# Designing a minibinder against a tail fiber assembly protein

The target was a tail fiber assembly protein, or possibly one domain of it. Its binding site spanned strands, loops and helices, with aromatic and aliphatic side chains set among charged ones.

Target sequence: MRMNNFKLYTPEVKAFGEGVQYFQDDKGRDFYDSRELFKKKYVVFFDEHSIVRGWAKSEEVTRLHPGGLSVVDLNTLPKDFSLQEGVWSFNGKQVVKADYDPAFSTAARKAGILQVIGSVIVPLQDAVELGDATDDELERYNDLRKMRVKVMRIPDSTSPGDIDWSEFTF

Starting binder, 72 residues: MDYREFFNKPHSGKIDAAQFRLFLYAVQDEIPVEKKIEYFQVVERFFELEKKNELNDEELEILAEELFELLQ

Structure prediction before any mutation:
Amino acid sequence: MRMNNFKLYTPEVKAFGEGVQYFQDDKGRDFYDSRELFKKKYVVFFDEHSIVRGWAKSEEVTRLHPGGLSVVDLNTLPKDFSLQEGVWSFNGKQVVKADYDPAFSTAARKAGILQVIGSVIVPLQDAVELGDATDDELERYNDLRKMRVKVMRIPDSTSPGDIDWSEFTF
Amino acid sequence: MDYREFFNKPHSGKIDAAQFRLFLYAVQDEIPVEKKIEYFQVVERFFELEKKNELNDEELEILAEELFELLQ
């Protein structure tokens, strides 16, 4: 059984009450109503890059949050399978090792930090170019520019755990 | 919103590491741009504690409260 791209929705009948989030797949099938369709031993939750984000015994499928994910049942998992010990993907047939995690990579973290800097720096740049910046605004503008260069110089191949991300605060 | 309401499922109970991991992924696009750095700090702290085998119910509750505040 495979159900793709679960998203939040409001069902006509909230069978489990108002304080519960409800999800439907890309075919409009309710997640909770579909629990009996997962008949194999395990369920695996994977993202748009096919990276495994969670797993459970199939009888426990509704214990896990399916939002933004696809769900498939499988009878076997790799003997060394562990979400603590590596990155794993679903290749359309089975769970296999993957080389990297694009969602939590160094490149993804850099892009997020650069996006924040870009949103904060634009009004300061306008004030500087108009000759209207205060001394504090000019100092902050220059600090943000230095931070942007430092972030850009981090190699994308660097392990995220080897970088002190707390240096980049706003 | 209370983070417990956000985690409330038909099989309610304390959040565990498997549930929190999926929740981190599920909300990543809901984090405001100005809070993305704090979001990544929560992510790093979760994986650090998990790797060290120091992730317990108390630490998960702290992380869940921090993450919920970012969604406000």
């Amino acid at each position: 059984m495979r159900m793709n791209n679960f998203k939040l929705y409001t069902p006509e009948v909230k069978a489990f009450g108002e304080g519960v989030q409800y999800f439907q797949d890309d075919k409009g099938r309710d997640f909770y109503d579909s629990r009996e369709l997962f008949k194999k031993k395990y369920v695996v939750f994977f993202d748009e890059h096919s990276i495994v984000r969670g797993w459970a015994k199939s009888e426990e499928v509704t214990r896990l949050h399916p939002g933004g994910l696809s769900v498939v049942d499988l009878n076997t998992l790799p003997k060394d399978f562990s979400l603590q010990e590596g990155v794993w993907s679903f290749n359309g047939k089975q769970v296999v090792k993957a080389d990297y995690d694009p969602a939590f990579s160094t490149a993804a973290r850099k892009a997020g930090i650069l996006q924040v800097i870009g949103s904060v720096i634009v009004p300061l740049q306008d004030a500087v170019e108009l000759g209207d910046a205060t001394d504090d605004e000019l100092e902050r503008y220059n600090d943000l520019r230095k931070m942007r260069v430092k972030v850009m110089r981090i190699p994308d191949s660097t392990s995220p755990g080897d970088i002190d991300w707390s240096e980049f605060t706003f | 919103m209370d983070y417990r309401e956000f985690f409330n499922k038909p099989h309610s109970g304390k959040i565990d590491a498997a549930q929190f991991r999926l929740f981190l992924y599920a909300v990543q696009d809901e984090i405001p741009v100005e809070k993305k750095i704090e979001y990544f700090q929560v992510v790093e702290r979760f994986f650090e504690l998990e790797k060290k085998n120091e992730l317990n119910d108390e630490e998960l509750e702290i992380l869940a409260e921090e993450l919920f505040e970012l969604l406000q």

All structures and binding effects described here were computed, not measured. Each variant was built on, and compared with, the best design so far, called the template.

## The binder's helices and the target's strands

The first variant was E5D/A18Q/F40W/E50D. Binder residues E5 and A18 had grazed target G19 and L64, respectively, while F40 lay against target R109 and E50 against Q84. Modelled in complex with the target, this variant seemed a stronger binder, and it became the template.

Q18 reached target G54, W55 and L64, hydrogen-bonding to the W55 backbone as alanine's methyl group could not. D5 met target Q21, W40 added F104, and D50 hydrogen-bonded to Q84. Any of these might have helped.

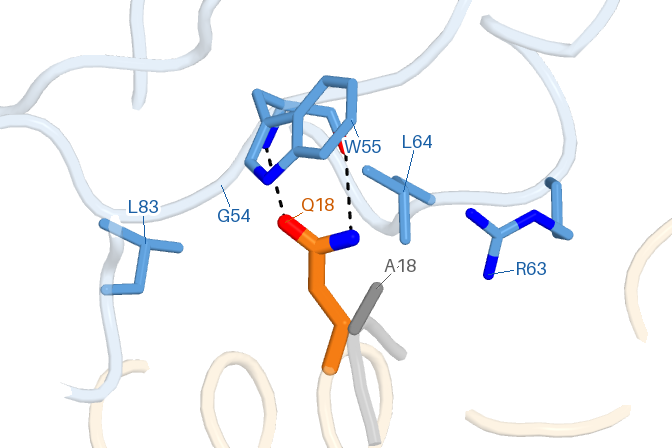
A18Q near target G54, W55, L64 and L83, with the old side chain gray, the new one orange and target residues blue. In every panel, a dashed line is a polar contact in that particular model; the text counts only contacts that most of the models share.

R21I replaced an arginine that rested on target L83. It rendered the binder far less sticky in the prediction. No reliable bound arrangement emerged, so arginine's reach or polar tip may have supplied something that short, branched isoleucine lacked.

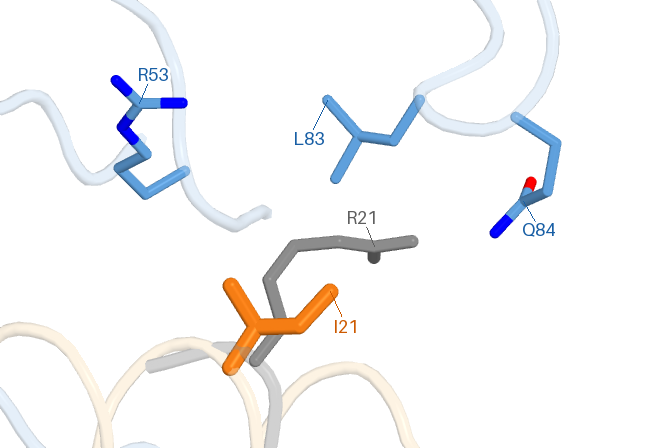
R21I with target R53, L83 and Q84.

## The first helix and adjoining loop

F6I altered the phenylalanine lying against target H65. Relative to the template, it was predicted to be detrimental to binding. I6 still touched H65, but binder K9 lost that contact and Q18 lost target G54. A flat ring probably seated this region better than a branched chain.

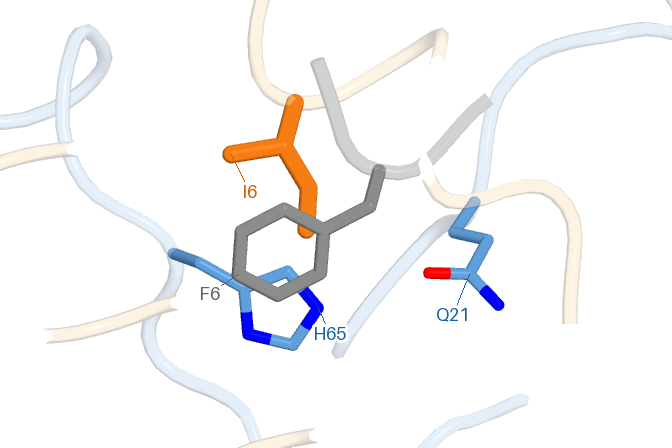
F6I with target Q21 and H65.

F6L/K9E/R21I/F47Y changed side chains that touched target H65 (F6), L64 and H65 (K9), L83 (R21) and F104 (F47). With these mutations in place, computed binding was far weaker. The complex could not be placed with confidence. R21I had done as much alone, so little could be learned about the other mutations.

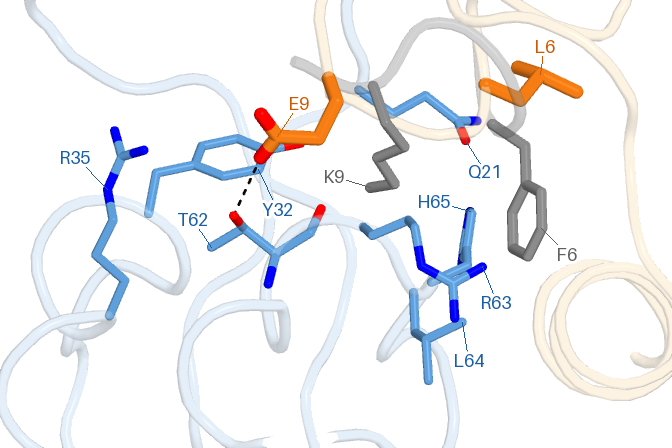
K9E and F6L near target Q21, L64 and H65.

In D5E/K9P, the outgoing aspartate had contacted target Q21 and the lysine L64 and H65. The modelled variant appeared to be a weaker binder. E5 only brushed target G19 and P9 only Y32, while binder N8 lost its hydrogen bond to the G19 backbone. This edge of the interface had apparently loosened.

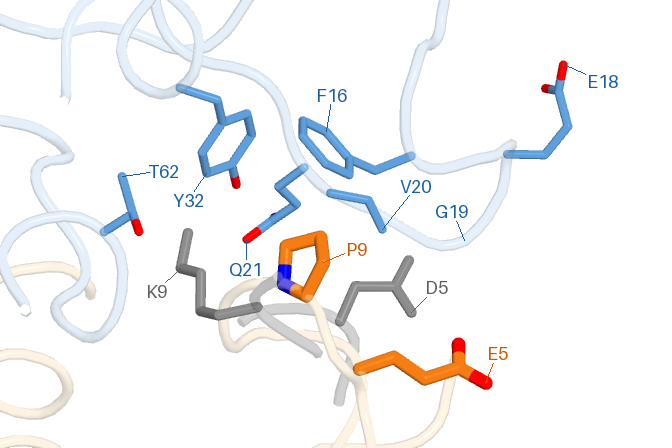
K9P and D5E near target G19, Q21 and Y32.

## Charged side chains

D16E/R21N lengthened the acid that formed a salt bridge with target R63 and shortened the residue on L83. The pair made the binder much less sticky in the model. Again there was no dependable complex. Polar asparagine perhaps replaced arginine no better than isoleucine had, although D16E could have contributed.

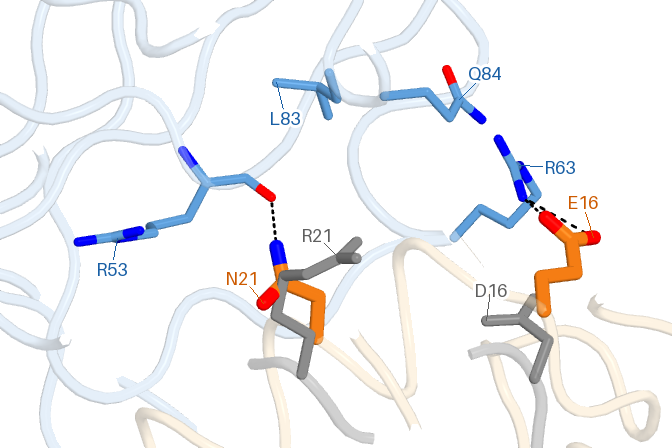
R21N and D16E with target R53, R63, L83 and Q84.

E44M removed a glutamate that touched target W165 in the template and had paired with R109 in the starting design. It was predicted to be highly detrimental to binding. M44 found no stable partner, and the distant binder residues D5, K9 and Q18 lost contacts. Removing a negative charge near target R109 may have unsettled the whole binder.

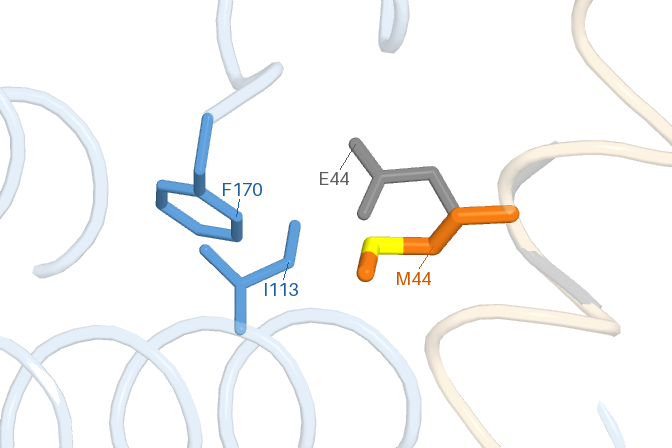
E44M with target I113 and F170, the old binder superimposed on the new pose.

## The hydrophobic surfaces

L24I changed a leucine that had no lasting contact with the target. With isoleucine in place, predicted binding was stronger, and the mutation was kept. I24 lay against target F104. Moving the side-chain branch closer to the backbone apparently brought nonpolar surface within reach of that ring.

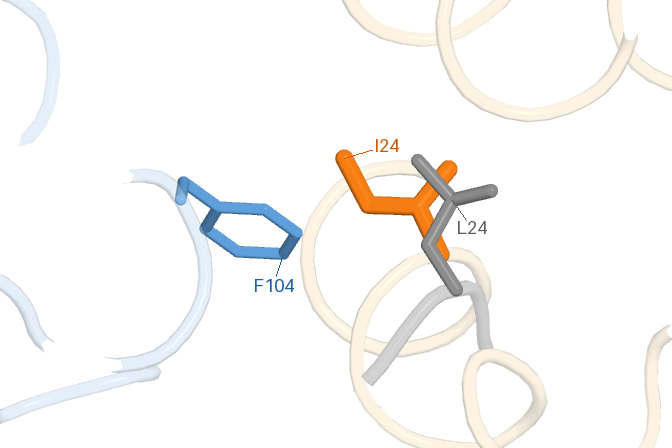
L24I with target F104.

L22M/E44D altered a leucine on target R53 and L64 and a glutamate that, in this template, formed a salt bridge with R109. The modelled variant seemed to bind more tightly and became the template.

Long, flexible M22 added target F45 and G54. D44 preserved the salt bridge, consistent with charge mattering more than length there. Binder L37's predecessor, I37, and W40 also gained target W165. Neither mutation was tested alone, so the credit could not be divided.

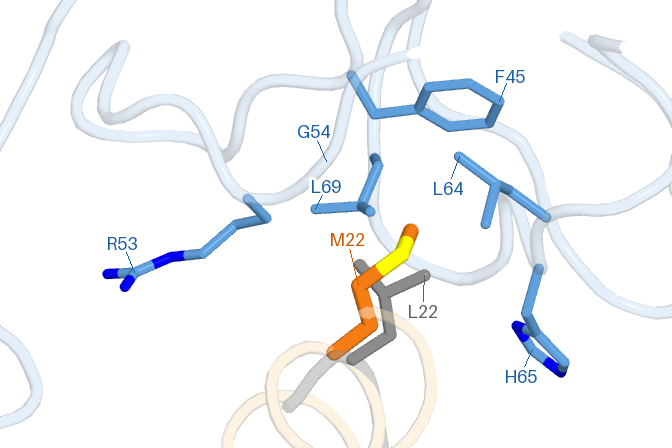
L22M with target F45, R53, G54 and L64.

## The rim near target Y32 and R63

F6E/Q19M replaced the ring on target H65 and a glutamine hydrogen-bonded to the R63 backbone. The mutations left the binder less sticky in the prediction. E6 scarcely reached target Q21, and M19 had no persistent contact. Losing the aromatic packing, the hydrogen bond or both could account for the decline.

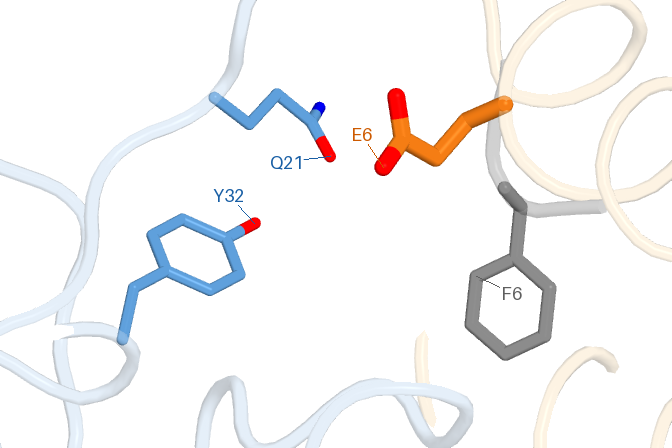
F6E with target Q21 and Y32, the old binder superimposed on the new pose.

Before K9S/P10R, binder K9 touched target R63 and H65, and P10 touched F16 and Y32. Relative to the template, the pair was expected to hinder binding. S9 contacted target V20. R10 retained Y32 but brought its positive charge close to target R35, a plausible source of repulsion.

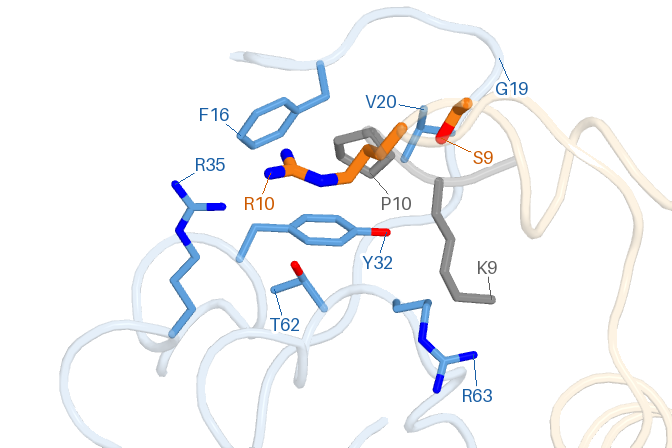
P10R and K9S near target V20, Y32 and R35.

## The target's H65 loop and C-terminal region

A26Y/I37L changed an alanine with no steady partner and an isoleucine on target W165 and S166. With both in place, computed binding was stronger, and both were carried forward.

Y26 extended to target H65 and G67, covering surface beyond alanine's reach. L37 settled against target V116 and F170 instead of its former partners. Either the added ring or the rearranged nonpolar packing might have been responsible.

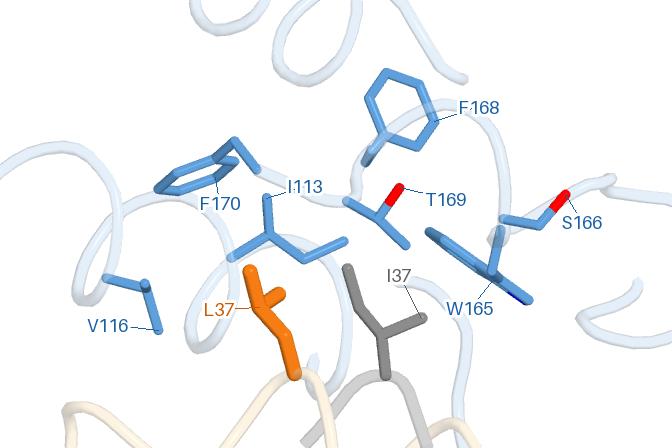
I37L with target V116, W165, S166 and F170.

K36I/E59I replaced a lysine hydrogen-bonded to target Q115 and a glutamate without a regular contact. The modelled variant seemed about equal as a binder, and the template was retained. I36 just grazed target F170, and I59 engaged nothing consistently. Nearby packing shifted, possibly offsetting the lost hydrogen bond.

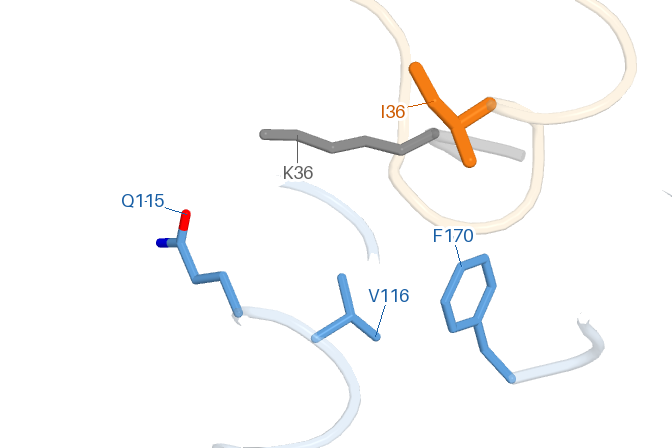
K36I with target Q115, V116 and F170.

## The binder loop facing target Y32

K9R/D16G changed a lysine that now only skimmed target Y32 and the aspartate paired with R63. It made the binder no more or less sticky in the prediction and was not kept. R9 lay against target F23, Y32, R63 and H65 and hydrogen-bonded to Y32, whereas G16 gave up the salt bridge. The gain and loss may have cancelled.

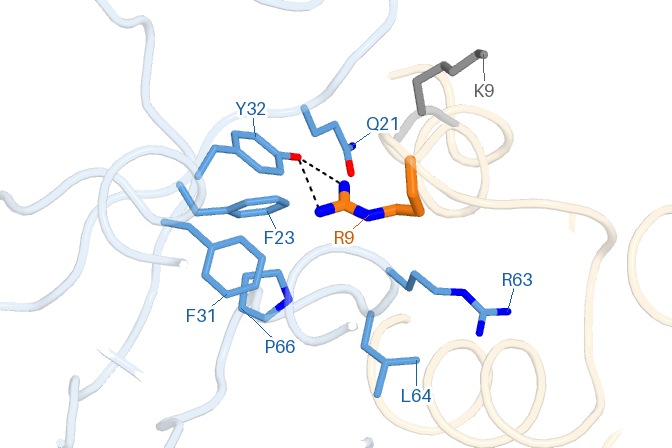
K9R with target F23, Y32 and R63.

K9P alone replaced that same loosely engaged lysine. It was predicted to be roughly neutral for binding, leaving the template unchanged. P9 made only glancing contact with target V20, so little was exchanged. This hinted that D5E had caused the earlier D5E/K9P decline, although K9 had been better engaged in that template.

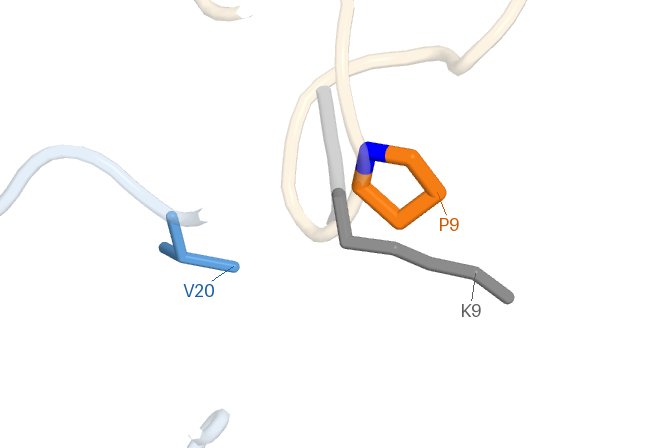
K9P with target V20.

## What the target wants from a binder

The best design carried E5D/A18Q/L22M/L24I/A26Y/I37L/F40W/E44D/E50D. It was predicted to bind far better than the starting design, with a confidently modelled interface.

Final sequence: MDYRDFFNKPHSGKIDAQQFRMFIYYVQDEIPVEKKLEYWQVVDRFFELDKKNELNDEELEILAEELFELLQ

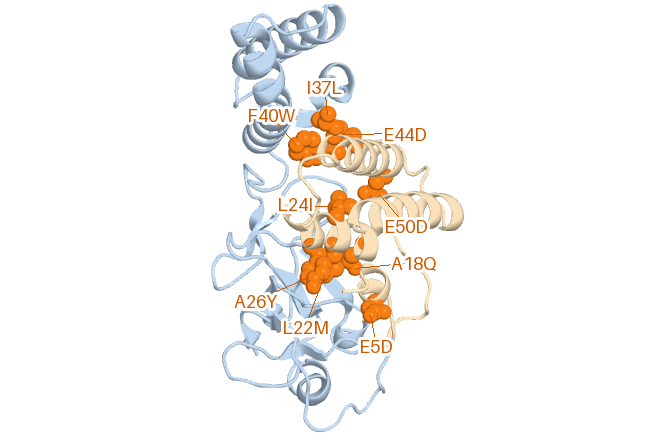
The final complex, with the target pale blue, the binder pale orange and side chains differing from the start as orange spheres.

The predictions favored an interface carried by the binder's second and third helices. Binder R21 belonged beside target L83, where it finally hydrogen-bonded to the backbone, and an acid at position 44 belonged opposite target R109. Isoleucine at binder position 24 suited target F104, and phenylalanine at 6 suited H65.

Other preferences came from combined mutations and were less certain. These were glutamine at binder position 18 for the target W55 backbone, methionine at 22 for F45 and L64, tyrosine at 26 for H65 and G67, leucine at 37 for V116 and F170, and tryptophan at 40 for the R109 helix. Aspartates at binder positions 5 and 50 met target Q21 and Q84. Binder Y25, never varied, linked target D47, R53 and F104.

The predictions argued against replacing binder R21 or F6, removing the charge at 44, and probably placing a positive residue at 10, near target R35. Binder positions 9, 36 and 59 appeared more tolerant in the final template.